Interviewer: How does an antibody grip a surface of strands and loops where greasy leucine, isoleucine and valine side chains lie among charged ones? That is the problem on elongation factor Tu from Burkholderiales.

The target sequence is: MNRSADAEVLLHLVATEMGGKNRPVKSGYRPVYAIREDYWTSTNHDFLDVVEFAPGQIGRAHVWFLSPEVYPKSLWVGREMSVAEGNRVVGKAVVVKVLNPLLVAEKN

The starting heavy and light variable domains are: VH: QVQLVESGGGLVQPGRSLRLSCAASGFTELVYFDHWVRQVPGKGLEWVSGIVNFFEFIVYADFVKGRFTIARDNAKNSLFLQMNSLRAEDTALYYCAKRPYGTVEEGTDRGVWGQGTTVTVSS VL: AIQMTQSPSSLSASVGDRVTITCRTSQTYRTKINWYQQKPGKAPKLLIYDTDDLQSGVPSRFSGSGYGTDFTLTISSLQPEDFATYFCQQEINGRLAFGQGTKVEIK

The two are predicted to dock like this:
């Protein structure tokens, strides 16, 4: 799909020596995010600062969520989500900017 | 609009401790990377430590070697640096700095610094 | 560790001169750098972010450029208020590195 990104995040991958991944990833990386309690969704990434994103690094990414229509109004600036490969949590991401209006949480 | 005010500096003997504070005001709903940066008078800038608001990502310069601890209190919008086992080479003006991470609206301050607090470590 | 080297370390110039400061980084992948101005007794002030984007309120005589490992700050026509020290700065993995500074003095 050639649609615009859903969000910009700050991604942190756990260092290898702290139990994280063993190898870097490139743009096209497809981990799952904990978008709701007990609901993990597939994502896709374009890394904005680096060609390869290594364990232990922190940096910016554009993110596409698999099914925004299933979890509308789920994102806000400062929201933290766990990032996993299968059952293994490998990092976390914080929302820097919500780009897809469907995903914008309403202010209280 | 956005302001940072450091405090807690002073004159101490080697081996002693100081706790620096940085109070922030006027900041909005952005993800910020908060830093301590130091400067010896007449010298360049040297990064000390950083922390991201909203989750615990903390980094230290190699020279810190476990002597300093960065922390923040989100409720008070404050940043701290606990400095233990101080050495003469830690003598410097210590700035806190706060910058938004990622794409932000035009007109946003992308690099806010306080005026610094002086730490002098001398016998 | 990231090494950032500025050139020159100092320069003397007259009002109206075109001034160019360079910064080279040991980092070899997609990078962006910032440029700061610092006057005596004052905190650093951001001029340029993301290599070539002008911070709001900064005069348009300041510009940034560069790609890869080599970056440049240009002042197209030096003004009296521009006599200061200039630093390049880079962030990698949450860590900051600064160039050693370039002092711009009045001739």
């Amino acid at each position: 799909m050639n649609r615009s990104a859903d969000a910009e995040v700050l991604l942190h991958l756990v260092a290898t020596e702290m139990g994280g991944k063993n190898r870097p990833v490139k743009s096209g990386y497809r981990p799952v995010y904990a978008i709701r309690e007990d609901y993990w969704t597939s994502t896709n990434h374009d890394f904005l600062d680096v060609v390869e994103f290594a364990p232990g690094q922190i940096g910016r990414a554009h993110v596409w969520f698999l099914s925004p229509e299933v979890y509308p109004k789920s994102l806000w600036v400062g929201r933290e989500m766990s990032v996993a490969e299968g059952n293994r949590v490998v990092g976390k991401a914080v929302v820097v900017k919500v780009l897809n209006p469907l995903l914008v949480a309403e202010k209280n | 609009q956005v302001q940072l005010v450091e405090s807690g500096g002073g004159l101490v003997q080697p081996g002693r401790s100081l706790r620096l504070s940085c109070a922030a005001s006027g900041f909005t709903e952005l993800v910020y990377f908060d830093h301590w940066v130091r400067q010896v008078p007449g010298k360049g800038l040297e990064w000390v430590s950083g922390i991201v608001n909203f989750f615990e990502f903390i980094v230290y310069a190699d020279f810190v070697k476990g002597r300093f601890t960065i922390a923040r209190d989100n409720a008070k919008n404050s940043l701290f640096l606990q400095m233990n086992s101080l050495r003469a080479e830690d003598t410097a003006l210590y700035y806190c700095a706060k910058r938004p991470y990622g794409t932000v609206e035009e007109g946003t301050d992308r690099g806010v610094w306080g005026q610094g607090t002086t730490v002098t470590v001398s016998s | 560790a990231i090494q950032m080297t500025q050139s020159p370390s100092s320069l003397s110039a007259s009002v109206g001169d075109r001034v160019t400061i360079t910064c080279r980084t040991s980092q070899t992948y997609r990078t962006k750098i910032n440029w700061y101005q610092q006057k005596p007794g004052k905190a650093p002030k951001l001029l340029i972010y993301d290599t070539d984007d002008l911070q709001s309120g900064v005069p348009s005589r300041f510009s940034g450029s560069g790609y890869g490992t080599d970056f440049t700050l240009t002042i197209s026509s030096l003004q009296p208020e521009d006599f200061a020290t200039y630093f390049c700065q880079q962030e990698i993995n949450g860590r900051l590195a600064f160039g050693q500074g370039t002092k711009v003095e009045i001739k």

Designer: Residues are numbered sequentially along each chain. At the start, the heavy chain covers the target's strands around L10, I58 and V94, while the light chain reaches V50 and Q57. Every structure here, and every gain, loss or tie, is a computational estimate, not a measurement.

Interviewer: Suppose we introduce heavy F54S, where the phenylalanine rests against the target's G78. What happens to predicted binding?

Designer: It increases, making this the running best. The serine sits against the target's V94, and heavy G102 gains a backbone hydrogen bond with V96. Removing the ring probably lets the loops settle better.

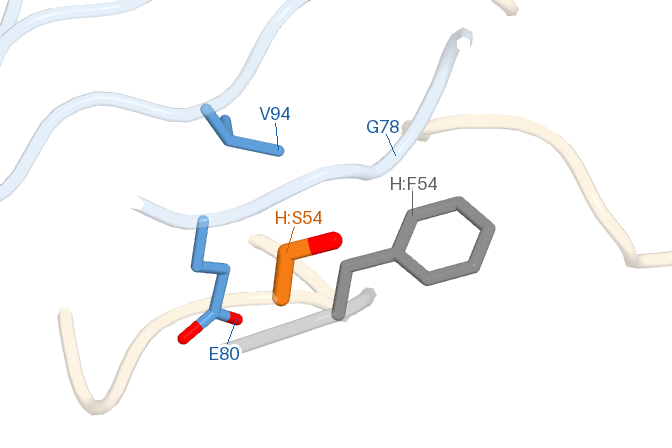
Heavy F54S near the target's G78, E80 and V94, with the old side chain gray, the new one orange and target residues blue. Throughout, dashed lines are the polar contacts of just the one model drawn; a bond that most other predictions lack is treated as absent in the text.

Interviewer: Light R30 forms a salt bridge with the target's D46, bonds to F47's backbone and touches L48; light N93 touches Q57. Do R30K and N93V render the binder less effective in the model?

Designer: Yes, less effective. Both keep those contacts, and the lysine adds D49. But heavy G102 loses its hydrogen bond to V96, and light Q27 its bond to D49's backbone, which may explain the drop.

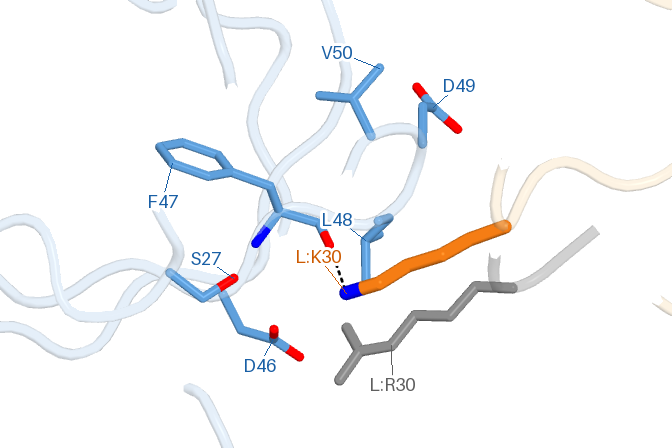
Light R30K beside the target's D46, F47, L48 and D49.

Interviewer: Heavy F55 lies across the target's L10, H12, I58, K92, A93 and V94. Is F55D predicted to give the target a stronger partner than the running best?

Designer: No, a far weaker one, with no reliable placement on the target. Aspartate likely pays heavily to shed its water against this largely nonpolar patch, and covers little of it.

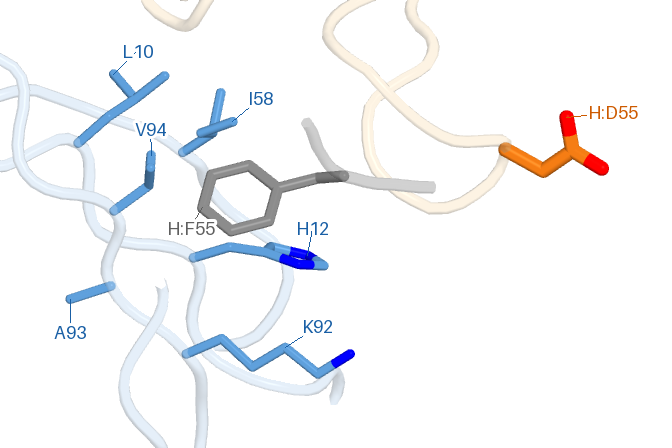
Heavy F55D overlaid on the earlier pose, near the target's L10, I58 and V94.

Interviewer: Take heavy F55Y on that same patch, with heavy G102L, where the glycine's backbone bonds to the target's V96. What do they do to the modelled strength of the complex?

Designer: They weaken it greatly, leaving the binding geometry uncertain. A buried hydroxyl or a changed loop shape could be responsible; this variant cannot separate them.

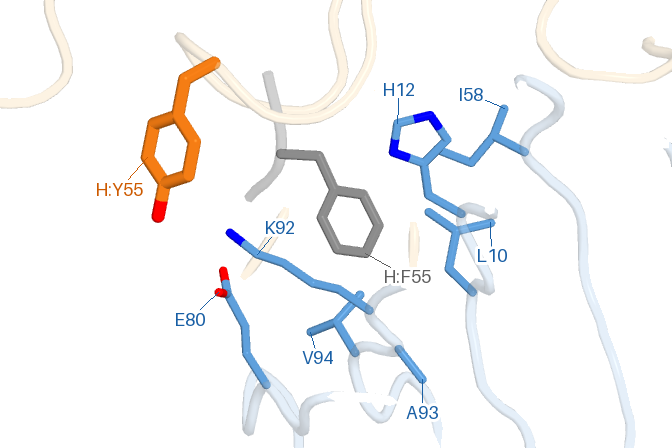
Heavy F55Y overlaid on the earlier pose, near the target's L10, E80 and V94.

Interviewer: Now heavy F55D comes with heavy L30I and light N93T. L30 grazes the target's V77, and N93 touches Q57. Does this bring about stronger predicted binding?

Designer: No, it weakens sharply, and no dependable arrangement emerges. F55D does that alone, so we learn only that its companions do not rescue it.

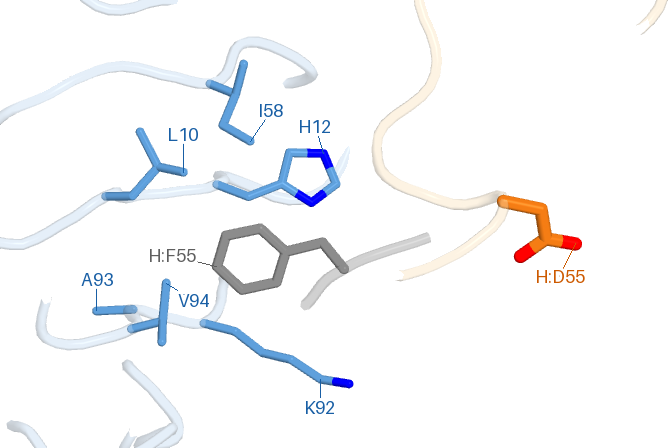
Heavy F55D overlaid on the earlier pose, near the target's H12, I58 and K92.

Interviewer: Heavy F33 touches the target's I58, and heavy F57 touches H12 and I58. With F33Y and F57Y, what happens to predicted binding?

Designer: It decreases. Y57 keeps its neighbors, but Y33 has no consistent contact. Heavy F55 leaves K92, and the hydrogen bonds from heavy G102 and light Q27 disappear. An added hydroxyl may shift the fit around I58.

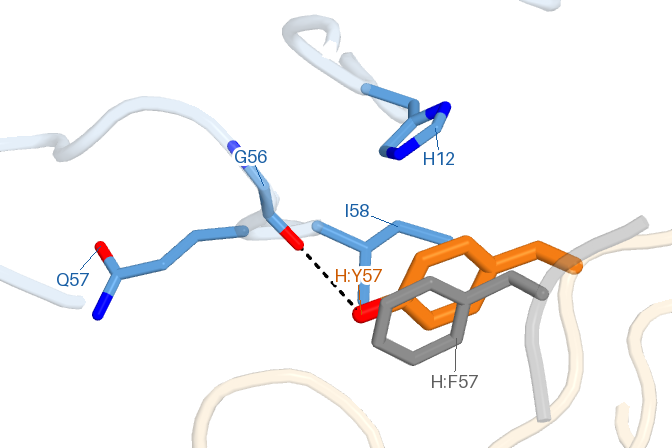
Heavy F57Y beside the target's H12, Q57 and I58.

Interviewer: Heavy S54 meets the target's V94, heavy F57 meets H12 and I58, and light I92 meets D49. Do S54Q, F57A and I92W make the binder less effective in the model?

Designer: Yes, much less, and its position becomes unclear. Alanine probably leaves I58 poorly covered, though either enlarged side chain might also crowd the interface.

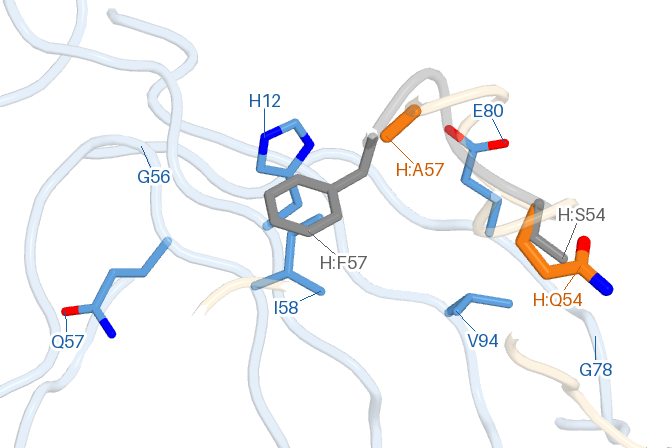
Heavy F57A and S54Q near the target's H12, I58, E80 and V94.

Interviewer: Heavy Y101 contacts the target's R60 and V96, light Y29 lies along D49, V50 and V51, and light N93 touches Q57. Do Y101I, Y29W and N93Y give the target a stronger predicted partner?

Designer: No, a much weaker one, without a trustworthy pose. Contacts on both chains are reshaped at once, so no single cause stands out.

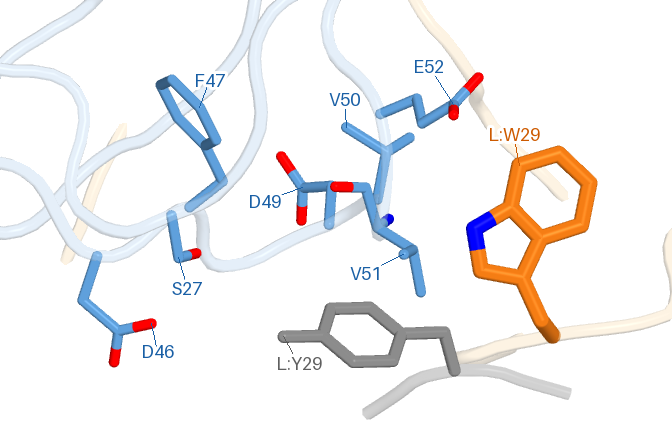
Light Y29W near the target's D49, V50 and V51.

Interviewer: Consider heavy F57I, at the target's H12 and I58, with light Y29N, on the D49 to V51 loop. What do they do to the complex's computed strength?

Designer: They weaken it greatly. I57 keeps its neighbors, but N29 holds only V50, and the heavy G102 and light Q27 hydrogen bonds go. Heavy T103 now bonds to E8, light N93 bonds to I58's backbone, and light D50 pairs with R60. These polar gains apparently cannot repay the losses.

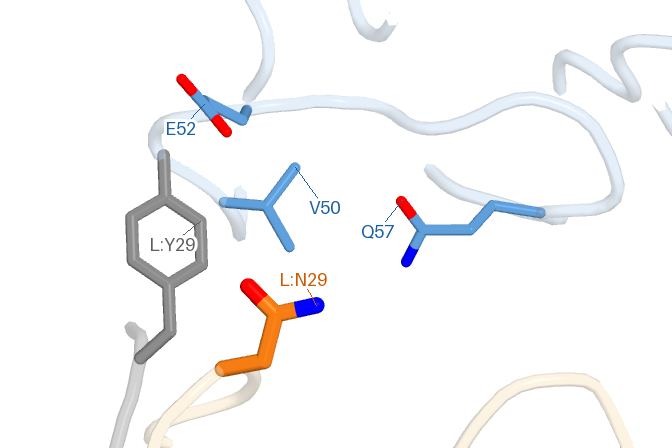
Light Y29N near the target's V50, E52 and Q57, with the old binder overlaid on the new pose.

Interviewer: Heavy V52 touches the target's I58, heavy F55 covers the patch from L10 to V94, and heavy T103 has a backbone hydrogen bond with V96. Do V52L, F55L and T103S bring stronger predicted binding?

Designer: Yes, and all three join the running best. L52 reaches L10, and S103 touches K97. L55 lies against E80, K92 and V94, its backbone hydrogen-bonding to E80. The leucines may share out the nonpolar surface better, though the credit belongs to the set.

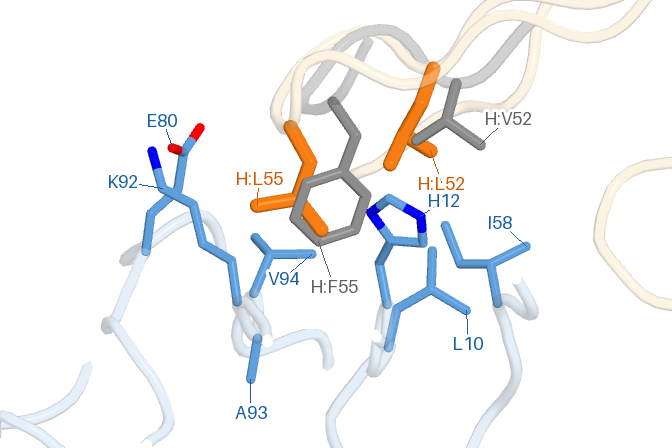
Heavy F55L and V52L near the target's L10, I58, E80 and V94.

Interviewer: Heavy Y101 now contacts the target's L10, R60 and V96; light N93 touches Q57, and light G94 skims I58. With Y101F, N93E and G94Y, what happens to predicted binding?

Designer: It falls steeply, and the model cannot place the binder with confidence. The missing hydroxyl, the new charge and the ring replacing glycine are all suspects.

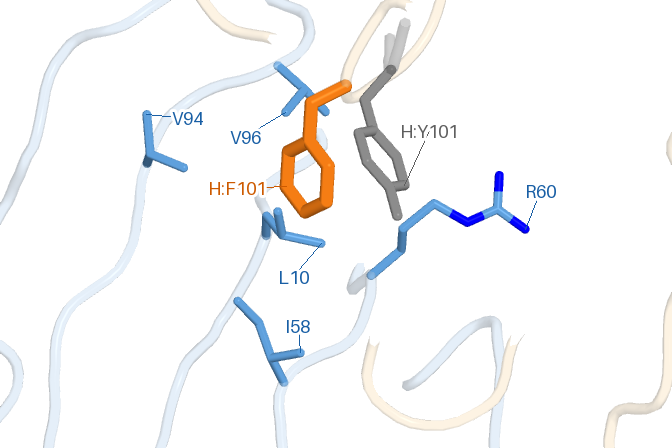
Heavy Y101F overlaid on the earlier pose, near the target's L10, R60 and V96.

Interviewer: Heavy G102 only brushes the target's V96 and K97, and light N93 still touches Q57. Do G102F and N93L render the binder less effective in the model?

Designer: No, more effective, and both enter the running best. F102 hardly meets V96, but L93 spans V50, F53 and Q57. Heavy L30 also settles on V77, and light Y29 bonds to F47's backbone. Leucine plausibly suits that greasy corner, although neither edit appears alone.

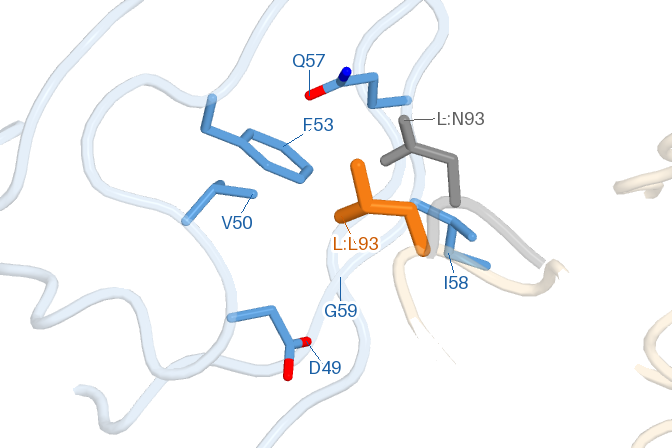
Light N93L beside the target's V50, F53 and Q57.

Interviewer: Heavy S103 has no lasting target contact in this design. Does S103Q give the target a stronger predicted partner?

Designer: No, a roughly equivalent one, so serine stays. Glutamine reaches the target's K97, but touching a flexible lysine at the rim probably earns little.

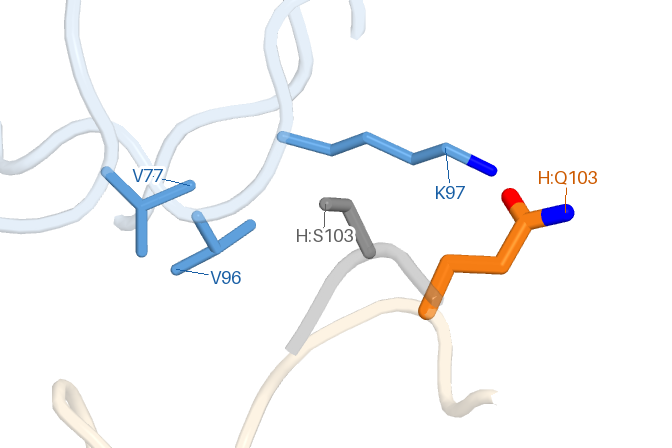
Heavy S103Q near the target's V77, V96 and K97.

Interviewer: Heavy L30 rests on the target's V77, and heavy F33 on I58. What do L30G and F33M do to the modelled strength of the complex?

Designer: They weaken it severely. Neither new residue holds a contact. Heavy L52 also leaves L10, and heavy S54 loses both V94 and a hydrogen bond to E80, suggesting that the original pair helps brace the neighboring loop.

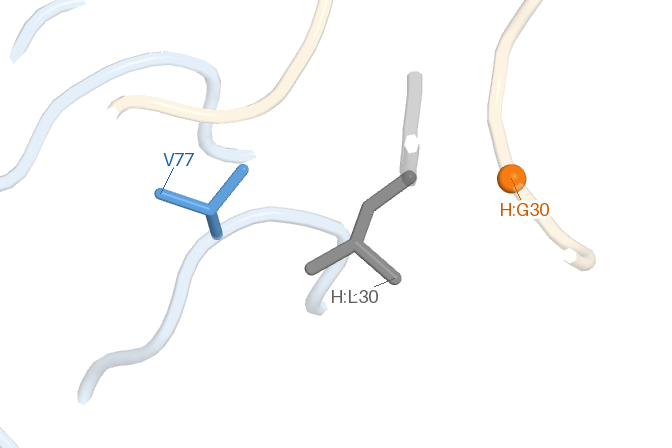
Heavy L30G beside the target's V77.

Interviewer: Heavy L55 bonds to the target's E80 and lies against K92, A93 and V94, while light G94 skims I58. Do L55H and G94L bring stronger predicted binding?

Designer: No, far weaker. H55 bonds to G78's backbone and keeps V94. Light L94 reaches L10 and I58, and heavy F57 gains L10, K92 and V94, but heavy L30 and V31 lose the target's valines. The binder seems to shift into a poorer seat.

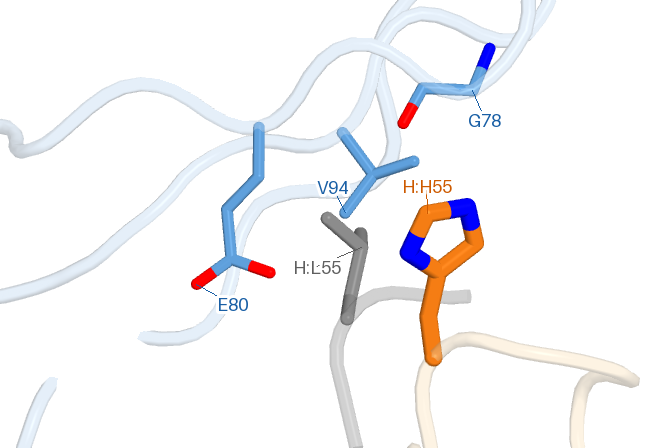
Heavy L55H near the target's G78, E80 and V94, with the old binder overlaid on the new pose.

Interviewer: Suppose we combine heavy Y101E, at the target's L10, R60 and V96, with light R30K, at D46, F47 and L48. What happens to predicted binding?

Designer: It drops a long way. K30 keeps the arginine's contacts, while E101 keeps L10 and V96 but loses R60, despite their opposite charges. Light L93 also leaves F53. Glutamate may be a poor substitute for a ring between nonpolar neighbors, but the lysine could contribute.

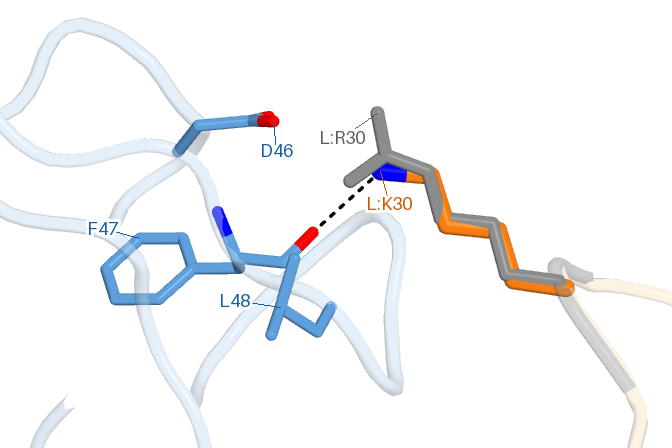
Light R30K beside the target's D46, F47 and L48.

Interviewer: Heavy S54 bonds to the target's E80 and touches V94, heavy Y101 meets L10, R60 and V96, and light G94 skims I58. Do S54Y, Y101F and G94P make the binder less effective in the model?

Designer: Yes, far less. Y54 touches G78, E80 and V94 without the hydrogen bond, F101 loses R60, and P94 still only skims I58. Light L93 trades V50 for G59 and R60, and heavy V104 gains K97, while heavy L30 leaves V77 and heavy V31 leaves V94. Restoring a ring at heavy 54 may undo the benefit of removing one.

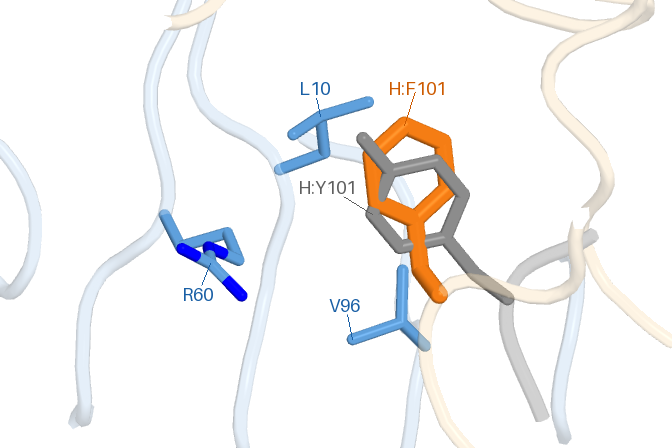
Heavy Y101F near the target's L10, R60 and V96.

Interviewer: Which design comes out best overall?

Designer: The one carrying heavy V52L, F54S, F55L, G102F and T103S with light N93L. It is predicted to bind far better than the start, with a confidently modelled interface.

Its sequence is: VH: QVQLVESGGGLVQPGRSLRLSCAASGFTELVYFDHWVRQVPGKGLEWVSGILNSLEFIVYADFVKGRFTIARDNAKNSLFLQMNSLRAEDTALYYCAKRPYFSVEEGTDRGVWGQGTTVTVSS VL: AIQMTQSPSSLSASVGDRVTITCRTSQTYRTKINWYQQKPGKAPKLLIYDTDDLQSGVPSRFSGSGYGTDFTLTISSLQPEDFATYFCQQEILGRLAFGQGTKVEIK

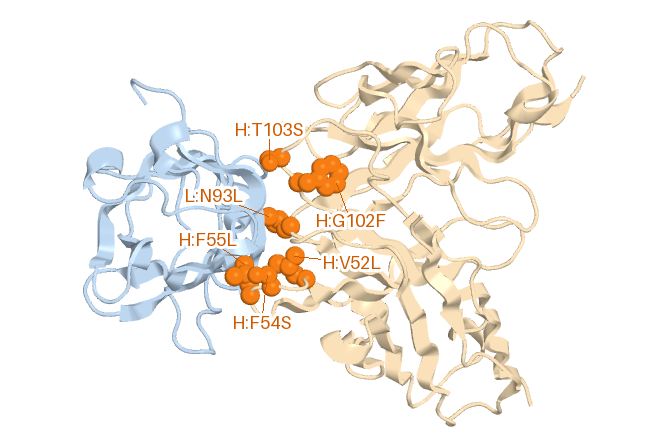
The final complex, with the target pale blue, the binder pale orange and side chains that differ from the start as orange spheres.

Interviewer: What does this target want from a binder?

Designer: The predictions favor nonpolar cover for its strands: heavy L30 on V77, V31 on V94 and V96, L52 on L10, L55 on K92, A93 and V94, and F33 and F57 on I58. A small serine at heavy 54 and the backbone of heavy 55 hydrogen-bond to E80, while heavy Y101 spans L10, R60 and V96.

On the light chain, they favor leucine at 93 against the target's V50 and F53, tyrosine at 29 along the D49 loop, R30 paired with D46, and Q27 bonded to D49's backbone.

The clearest things to avoid are aspartate at heavy 55 and a bulky ring at heavy 54. Replacing heavy F33, F57 or Y101, or light Y29, R30 or G94, also fares poorly, but always alongside other edits, so those warnings are less certain.